Nanobody edits against a TNF ligand superfamily member 10-like protein

The starting design was a 121-residue nanobody, modelled with all three CDR loops against a chordate protein, tumor necrosis factor ligand superfamily member 10-like. All structures and binding effects described here were computed with a model, and none was measured.

Target sequence: MMYNNGDLIIPQDGFYYVYSQVVYYRFLLDKTTGRKDTPYQMIHFVLKQTSYPEPQEILKSVRSSCWSRKAEFGLHTSYQGGVFRLQRGDRIWVACSNLHLVSLDETASFFGAFMV

Starting nanobody: QVQLQESGGGLVQAGGSLRLSCTYSGQLSSGATLGWFRQAPGKERETVATILYYYPFPQYADAVKGRFTISRDNAKDTVYLEMNSLKPEDTAVYYCASFNIYPGRPNSLNWGQGTQVTVSS

Here is the predicted structure of the unmutated complex.
């Protein structure tokens, strides 16, 4: 398995288990003025880039959080995985809509693949 | 290593407009998130707006929705924050940042140096 600047590069044609986990924080933005804020959506993508110009979403996980009136801190885990037929040279990467809230700890937030 | 440089800050009257630019160098991950953050004196740094590097998916803090627009031009390695209908409460140092998740190595968070925005009443 080869890696290039945040991409996982598929070394040969086959079936791969592709997996990704992100852990993110939910921070209290304002505990004194308002209880109702815009819901945050955490969207966790796993994408595949082939020879086509547009990437393909192969896994998508959505988590919506409405504000709790007293919530100051929280942790949420999003894990997803699946088996996909991939071709040599395909690139896999992970994106999140609110990555600035994602734990950078590599034991918490990571992705990879292996041939099955 | 990813390096970020902000520009476009300055003094502007309330109700006015300003556009910030953030030029980045080095290689971002394909799934990188770019964003604008701000810190007023005596306050904690807060999110203003974020956008994915490859996939146009902007997100905004409630305080700036409808007034600020984040955009990117990947051909110029630049992220913009267009700020309209500025208020004195928007006065802060504005920071650009990139967040990267990598397979098989440590994730990274990179900050720019900041640019001052001052909104006079």
């Amino acid at each position: 398995m080869m890696y290039n600047n945040g991409d996982l590069i598929i070394p040969q044609d086959g079936f791969y288990y592709v997996y990704s986990q992100v852990v993110y924080y939910r921070f209290l933005l304002d505990k004194t003025t308002g209880r109702k804020d815009t819901p945050y959506q955490m969207i966790h993508f796993v994408l595949k880039q082939t020879s086509y110009p547009e990437p393909q979403e192969i896994l998508k996980s959505v988590r919506s959080s409405c504000w709790s009136r007293k919530a100051e801190f929280g942790l949420h885990t999003s894990y997803q995985g699946g088996v996909f037929r991939l071709q040599r040279g395909d690139r896999i990467w992970v994106a999140c809509s609110n990555l600035h809230l994602v734990s950078l700890d590599e034991t918490a937030s990571f992705f990879g693949a292996f041939m099955v | 290593q990813v390096q970020l440089q902000e520009s476009g800050g300055g003094l502007v009257q309330a109700g006015g407009s300003l556009r910030l630019s953030c030029t980045y160098s080095g290689q971002l991950s394909s799934g990188a998130t770019l964003g604008w953050f701000r810190q007023a004196p005596g306050k904690e740094r807060e999110t203003v707006a974020t956008i994915l590097y490859y996939y146009p998916f902007p997100q905004y803090a409630d305080a700036v929705k409808g007034r600020f627009t984040i955009s990117r031009d990947n051909a110029k390695d630049t992220v913009y924050l267009e700020m309209n209908s500025l208020k004195p409460e928007d006065t802060a140092v504005y920071y650009c940042a990139s967040f990267n998740i990598y397979p098989g190595r440590p994730n990274s968070l990179n900050w720019g140096q900041g640019t001052q925005v001052t909104v006079s009443s």

Numbering is sequential along each chain, rather than by an antibody scheme. CDR1 lay against the target's Asn5, Asp7 and Trp93, and CDR2 covered a surface including Ile43, Pro55 and Glu57. CDR3 reached target Gly6, Leu104 and Phe111, while the framework met target His100. Each candidate was made from the running best and compared with it.

The first candidate, Y102I in CDR3, left predicted binding about the same. Tyr102 had rested on target Asn5 and Gly6, whereas isoleucine kept only Gly6, and the binder's Ile101 picked up target Phe110. The ring seemed dispensable, but the running best stayed as it was.

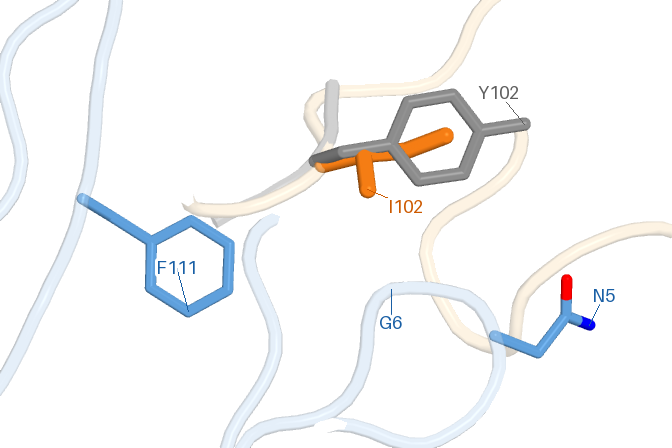
Y102I beside target Asn5, Gly6 and Phe111, with the old side chain in gray, the new one in orange and target residues in blue. Only one of the repeated predictions is pictured each time, with dashes for its possible hydrogen bonds; the text counts only contacts that most of the models share.

G31V in CDR1 gave a poorer predicted binder. Gly31 had grazed target Trp93, Val94, Ala95 and Leu99, and the valine variant could not be placed reliably. There may be little room here for a side chain.

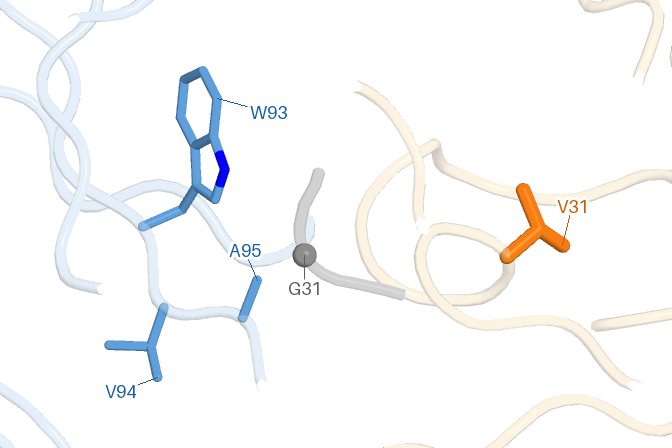
G31V laid onto the earlier pose, with target Trp93, Val94 and Ala95.

With Y54E, Y55F and Y102V together, the nanobody was less likely to bind, by the model. In CDR2, Tyr54 had hydrogen-bonded to target Gln49 and lain against Pro55 and Trp93, while Tyr55 had bonded to target Glu57. The edits removed both hydroxyls and one of those rings, but the variant's position was uncertain and no single edit could be blamed.

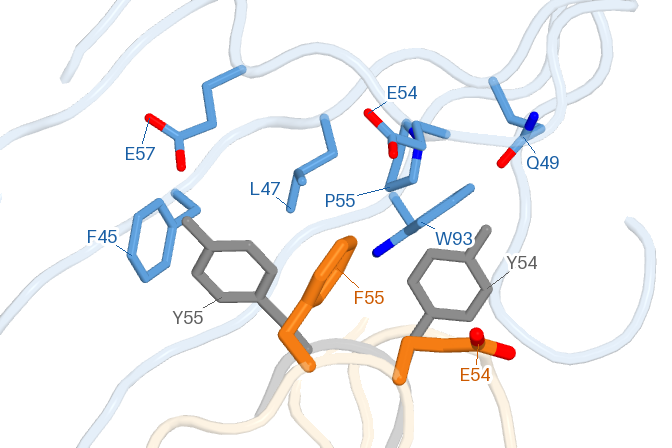
Y54E and Y55F laid onto the earlier pose, with target Gln49, Pro55, Glu57 and Trp93.

Y102D made no real difference to predicted binding and was not kept. Aspartate only brushed target Asn5, Gly6 and Phe111, while the binder's Ser29 gained a hydrogen bond to the backbone of target Asn5. Position 102 evidently tolerated quite different chemistries.

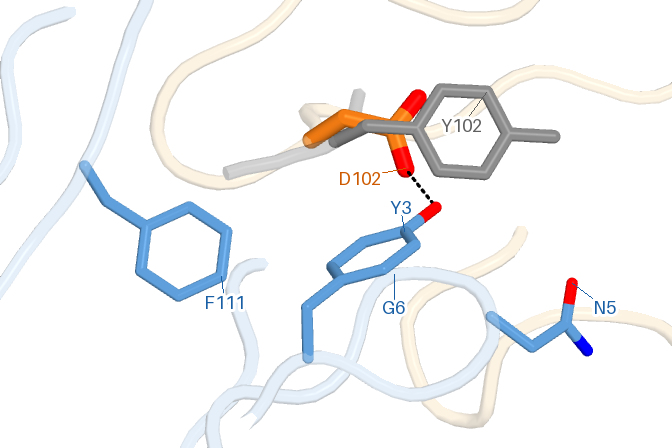
Y102D with target Tyr3, Asn5, Gly6 and Phe111.

L28N in CDR1 was predicted to destabilize the complex. Leu28 had bonded to target Asn5 through its backbone, which asparagine could also do, and the variant had no dependable pose. The contacts did not explain the result, though leucine may help shape the loop.

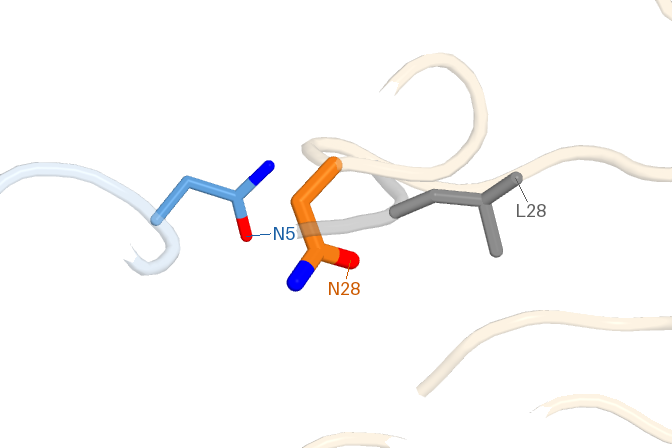
L28N laid onto the earlier pose, with target Asn5.

Combining S30P, P103F and L109F produced a far poorer predicted binder. Ser30 had hydrogen-bonded to target Asp7, Pro103 had nestled against target Tyr3, Gly6 and Phe111, and Leu109 had skimmed target Leu104. The model found no convincing arrangement for the variant. Adding one proline and removing another could have reshaped two loops, but the effects were not separable.

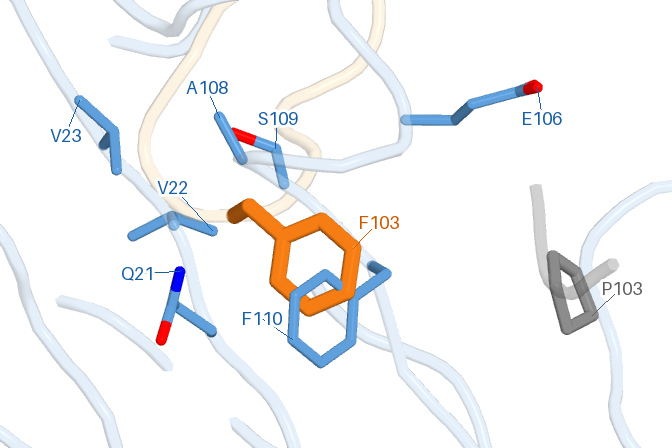
P103F laid onto the earlier pose, with target Gln21, Val22, Ser109 and Phe110.

S30R gave a better predicted binder and became the running best. Serine's hydrogen bond to target Asp7 gave way to a salt bridge, and arginine's long side chain lay against target Asp7 and Trp93. The charge pairing probably outweighed any repulsion from the target's nearby Arg91. Elsewhere, the binder's Leu52 and Gln59 gained contacts with target Ser97.

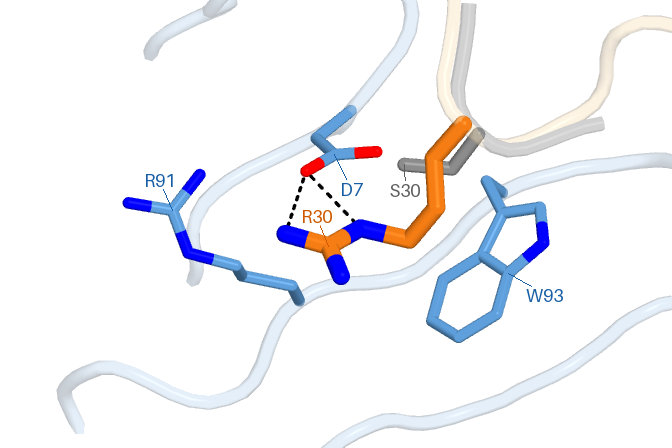
S30R with target Asp7, Arg91 and Trp93.

The candidate with L34Y, F57E and Y102F was much less likely to bind, by the model. Leu34 had made no lasting target contact, Phe57 had covered target Ile43, Phe45 and Ser97, and Tyr102 had met target Asn5 and Gly6. A charge on Phe57's largely nonpolar patch could be costly, as could extra bulk at the usually inward-facing position 34. Without a trustworthy pose, neither explanation could be checked.

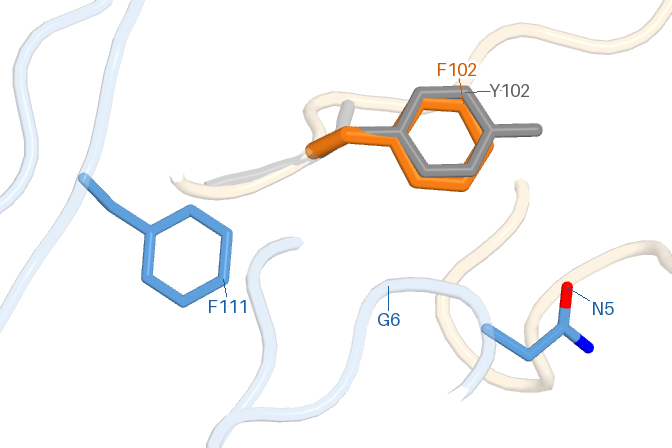
Y102F with target Asn5, Gly6 and Phe111.

F99L, I101F and S108E, all in CDR3, were together predicted to stabilize the complex, and all were carried forward. Ile101 had hardly reached the target, whereas phenylalanine settled among target Val22, Val94, Ser109, Phe110 and Phe111. The binder's new Leu99 kept the contact with target Val102 and added the target's own Leu99, while Glu108 only grazed target Leu104. Fuller nonpolar packing may have helped, although no edit was tested alone.

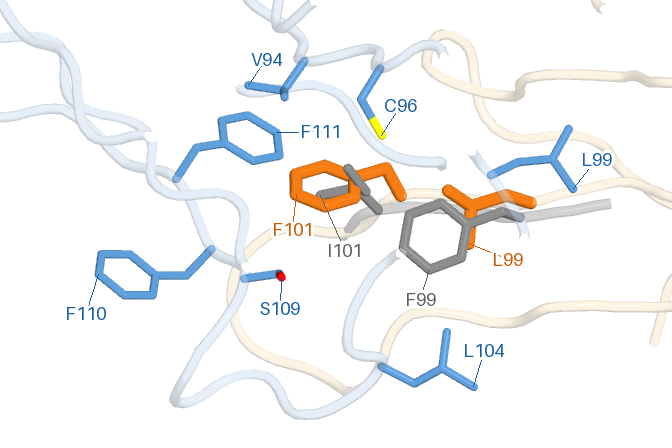
I101F and F99L with target Val94, Leu99, Ser109, Phe110 and Phe111.

Y55M, F57W and L99M made a poorer predicted binder. Met55 lost tyrosine's hydrogen bond to target Glu57 and its packing on target Phe45 and Pro55. Trp57 retained target Ile43 and Phe45 and reached Lys60, while Met99 lost target Val102. The lost contacts plausibly outweighed the new one.

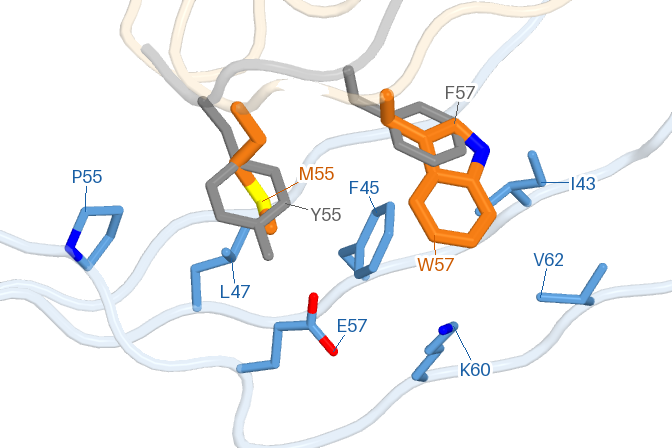
Y55M and F57W with target Ile43, Phe45, Leu47, Pro55, Glu57 and Lys60.

Y54W left the nanobody less likely to bind, by the model. Tryptophan kept tyrosine's contacts with target Pro55 and Trp93 and spread onto Phe45 and Leu47. The binder's Tyr55, however, lost its hold on target Phe45, Leu47 and Pro55, suggesting that the larger ring displaced its neighbor.

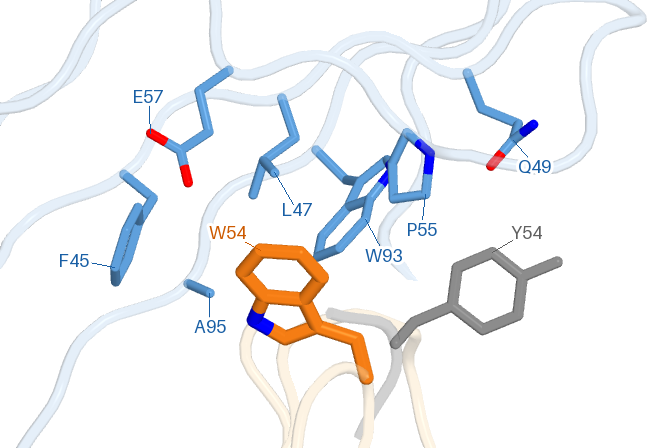
Y54W with target Phe45, Leu47, Pro55 and Trp93.

Predicted binding was essentially unchanged by N107Y, and the running best remained. Asn107 had touched target Leu104, whereas tyrosine lay on target Ser109, Phe110 and Phe111 and hydrogen-bonded to the Phe110 backbone. Meanwhile the binder's Phe101 lost target Val22, Ser109 and Phe110, so the two rings may simply have traded the same surface.

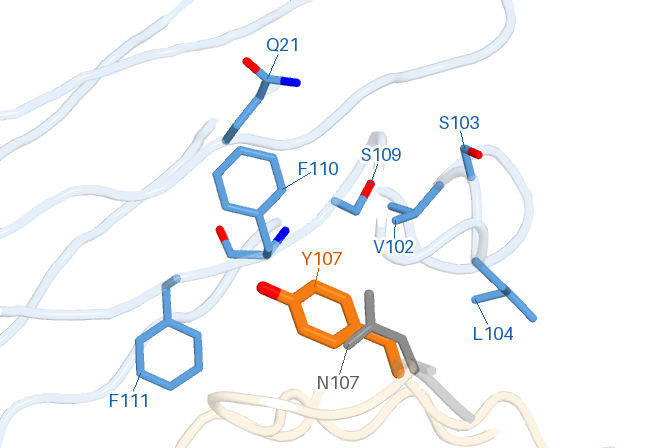
N107Y with target Leu104, Ser109, Phe110 and Phe111.

T33A, S98D and P103E were jointly predicted to destabilize the complex. Ala33 lacked threonine's hydrogen bond to the backbone of target Cys96, and Asp98, like serine, only skimmed target Leu99. Glu103 gave up proline's packing on target Tyr3, Gly6, Leu8 and Phe111 for a glancing contact with Tyr3. New CDR3 contacts, including a salt bridge from Arg105 to target Glu106, apparently did not compensate.

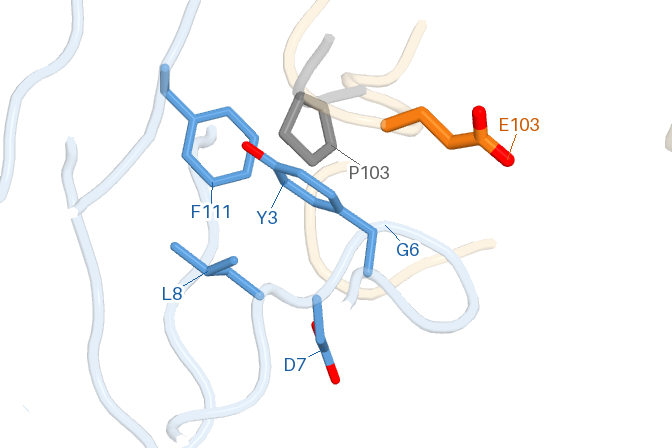
P103E with target Tyr3, Gly6, Leu8 and Phe111.

P106H was neither a better nor a poorer predicted binder, and was set aside. Histidine hydrogen-bonded to target Glu106, where proline had merely rested against it. Other CDR3 contacts formed, but the binder's Phe101 left target Ser109, Phe110 and Phe111, perhaps cancelling the gains.

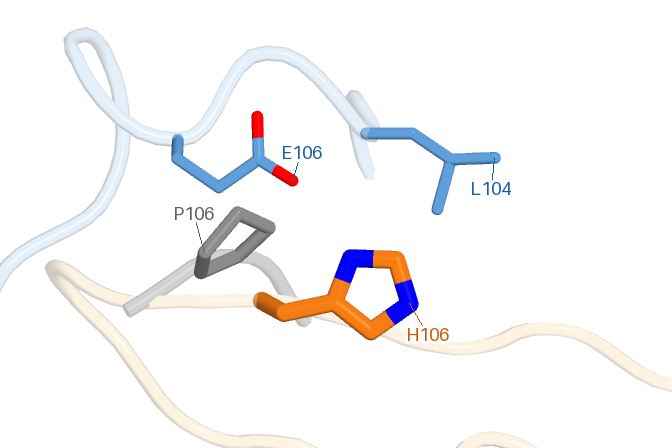
P106H with target Leu104 and Glu106.

L28G was predicted to destabilize the complex substantially. The backbone hydrogen bond to target Asn5 survived, but the pose shifted and the binder's Arg30 lost its salt bridge to target Asp7. Taken with L28N, this suggested that leucine's side chain helps hold CDR1 in position.

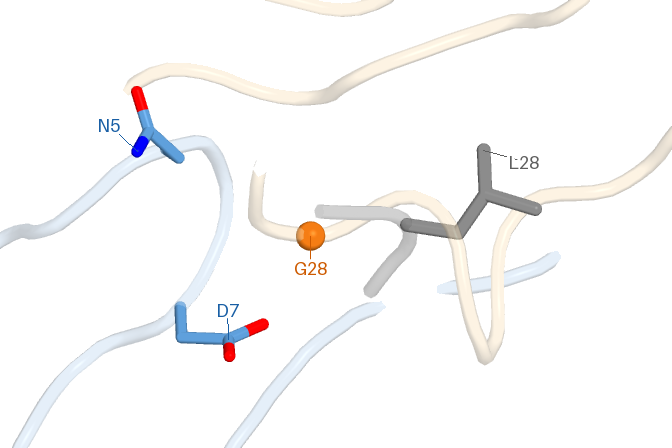
L28G with target Asn5 and Asp7, the old binder laid onto the new pose.

Y55W yielded a poorer predicted binder. Tryptophan covered the same target residues as tyrosine, Phe45, Leu47, Pro55 and Glu57, but made no hydrogen bond to Glu57. Some Phe101 packing in CDR3 also disappeared. Every replacement tried at position 55 lacked the hydroxyl, which pointed to that group's importance.

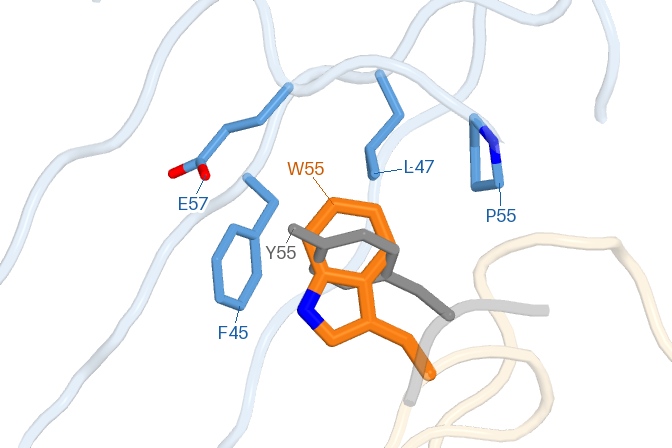
Y55W with target Phe45, Leu47, Pro55 and Glu57.

After G31N, the nanobody was less likely to bind, by the model. Asparagine pressed against target Trp93, which glycine had only brushed, while the binder's Gln27, Tyr55 and Phe101 lost packing and other residues gained some. As with valine, a side chain here may have disturbed a close fit.

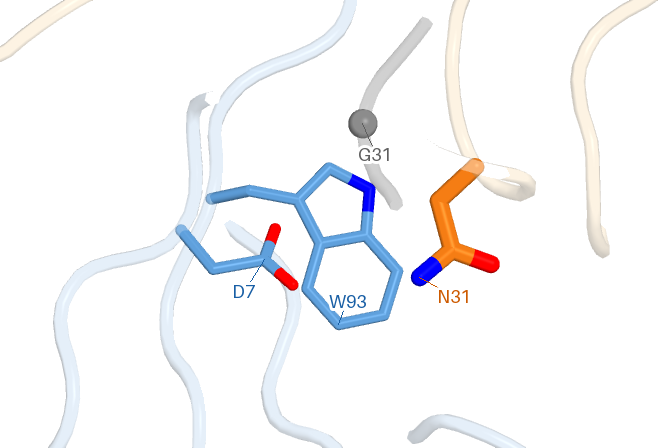
G31N with target Asp7 and Trp93, the old binder laid onto the new pose.

F101E gave a better predicted binder and became the running best. Glutamate left phenylalanine's patch around target Val22, Val94 and Phe111 to lie against target Leu104 and hydrogen-bond to its backbone. The pose shifted, with framework Phe37 moving onto target Leu29 and Leu101, and Thr47 bonding to the backbone of target Leu99. The binder's Pro103 now covered much of the vacated patch, so the gain may reflect the whole rearrangement as much as the new bond.

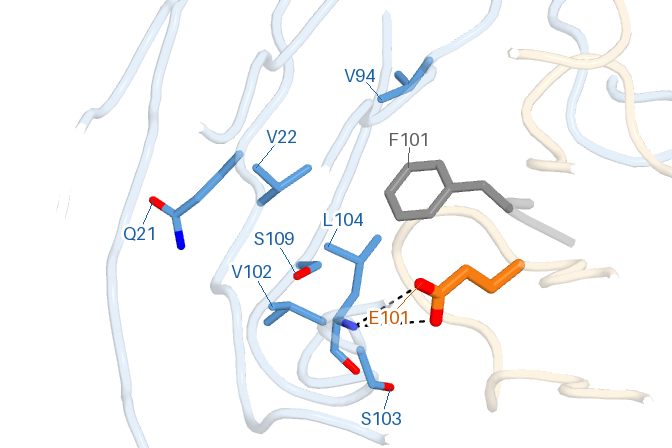
F101E with target Val22, Val94, Leu104 and Ser109.

That candidate was the overall best, differing from the start by S30R, F99L, I101E and S108E. It was a far better predicted binder than the starting design, although its modelled interface was only moderately confident.

Final nanobody: QVQLQESGGGLVQAGGSLRLSCTYSGQLSRGATLGWFRQAPGKERETVATILYYYPFPQYADAVKGRFTISRDNAKDTVYLEMNSLKPEDTAVYYCASLNEYPGRPNELNWGQGTQVTVSS

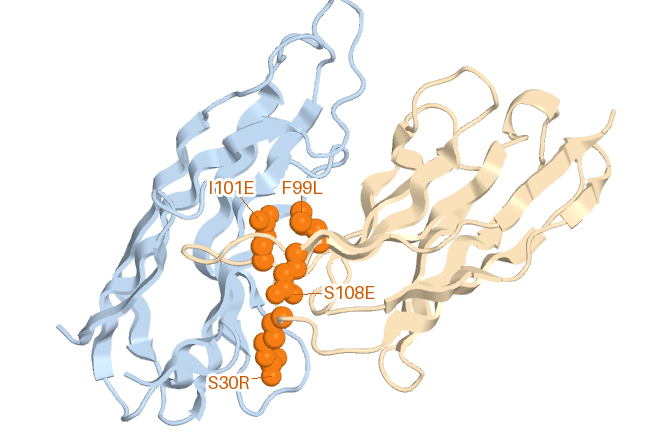
The whole final complex, with the target in pale blue, the binder in pale orange and side chains that differ from the start as orange spheres.

For this target, the predictions favored a CDR1 with Arg30 paired to target Asp7, leucine at 28 and glycine at 31. In CDR2 they favored Tyr54 against target Trp93, and Tyr55 on the Phe45 and Leu47 surface with its hydroxyl bonded to target Glu57. Phe57 on target Ile43 and Phe45, and Thr33 bonded to the backbone of target Cys96, also appeared worth keeping, though both were changed only alongside other edits.

In CDR3, the best predicted arrangement had glutamate at 101 bonding to the backbone of target Leu104, with Pro103 covering target Val94, Phe110 and Phe111. Leu99 and Glu108 were never tested alone, and positions 102, 106 and 107 tolerated their single edits without benefit. The predictions argued against tryptophan at 54 or 55, valine or asparagine at 31, and asparagine or glycine at 28. They also gave little reason to add a ring where it would only take over a neighbor's contacts.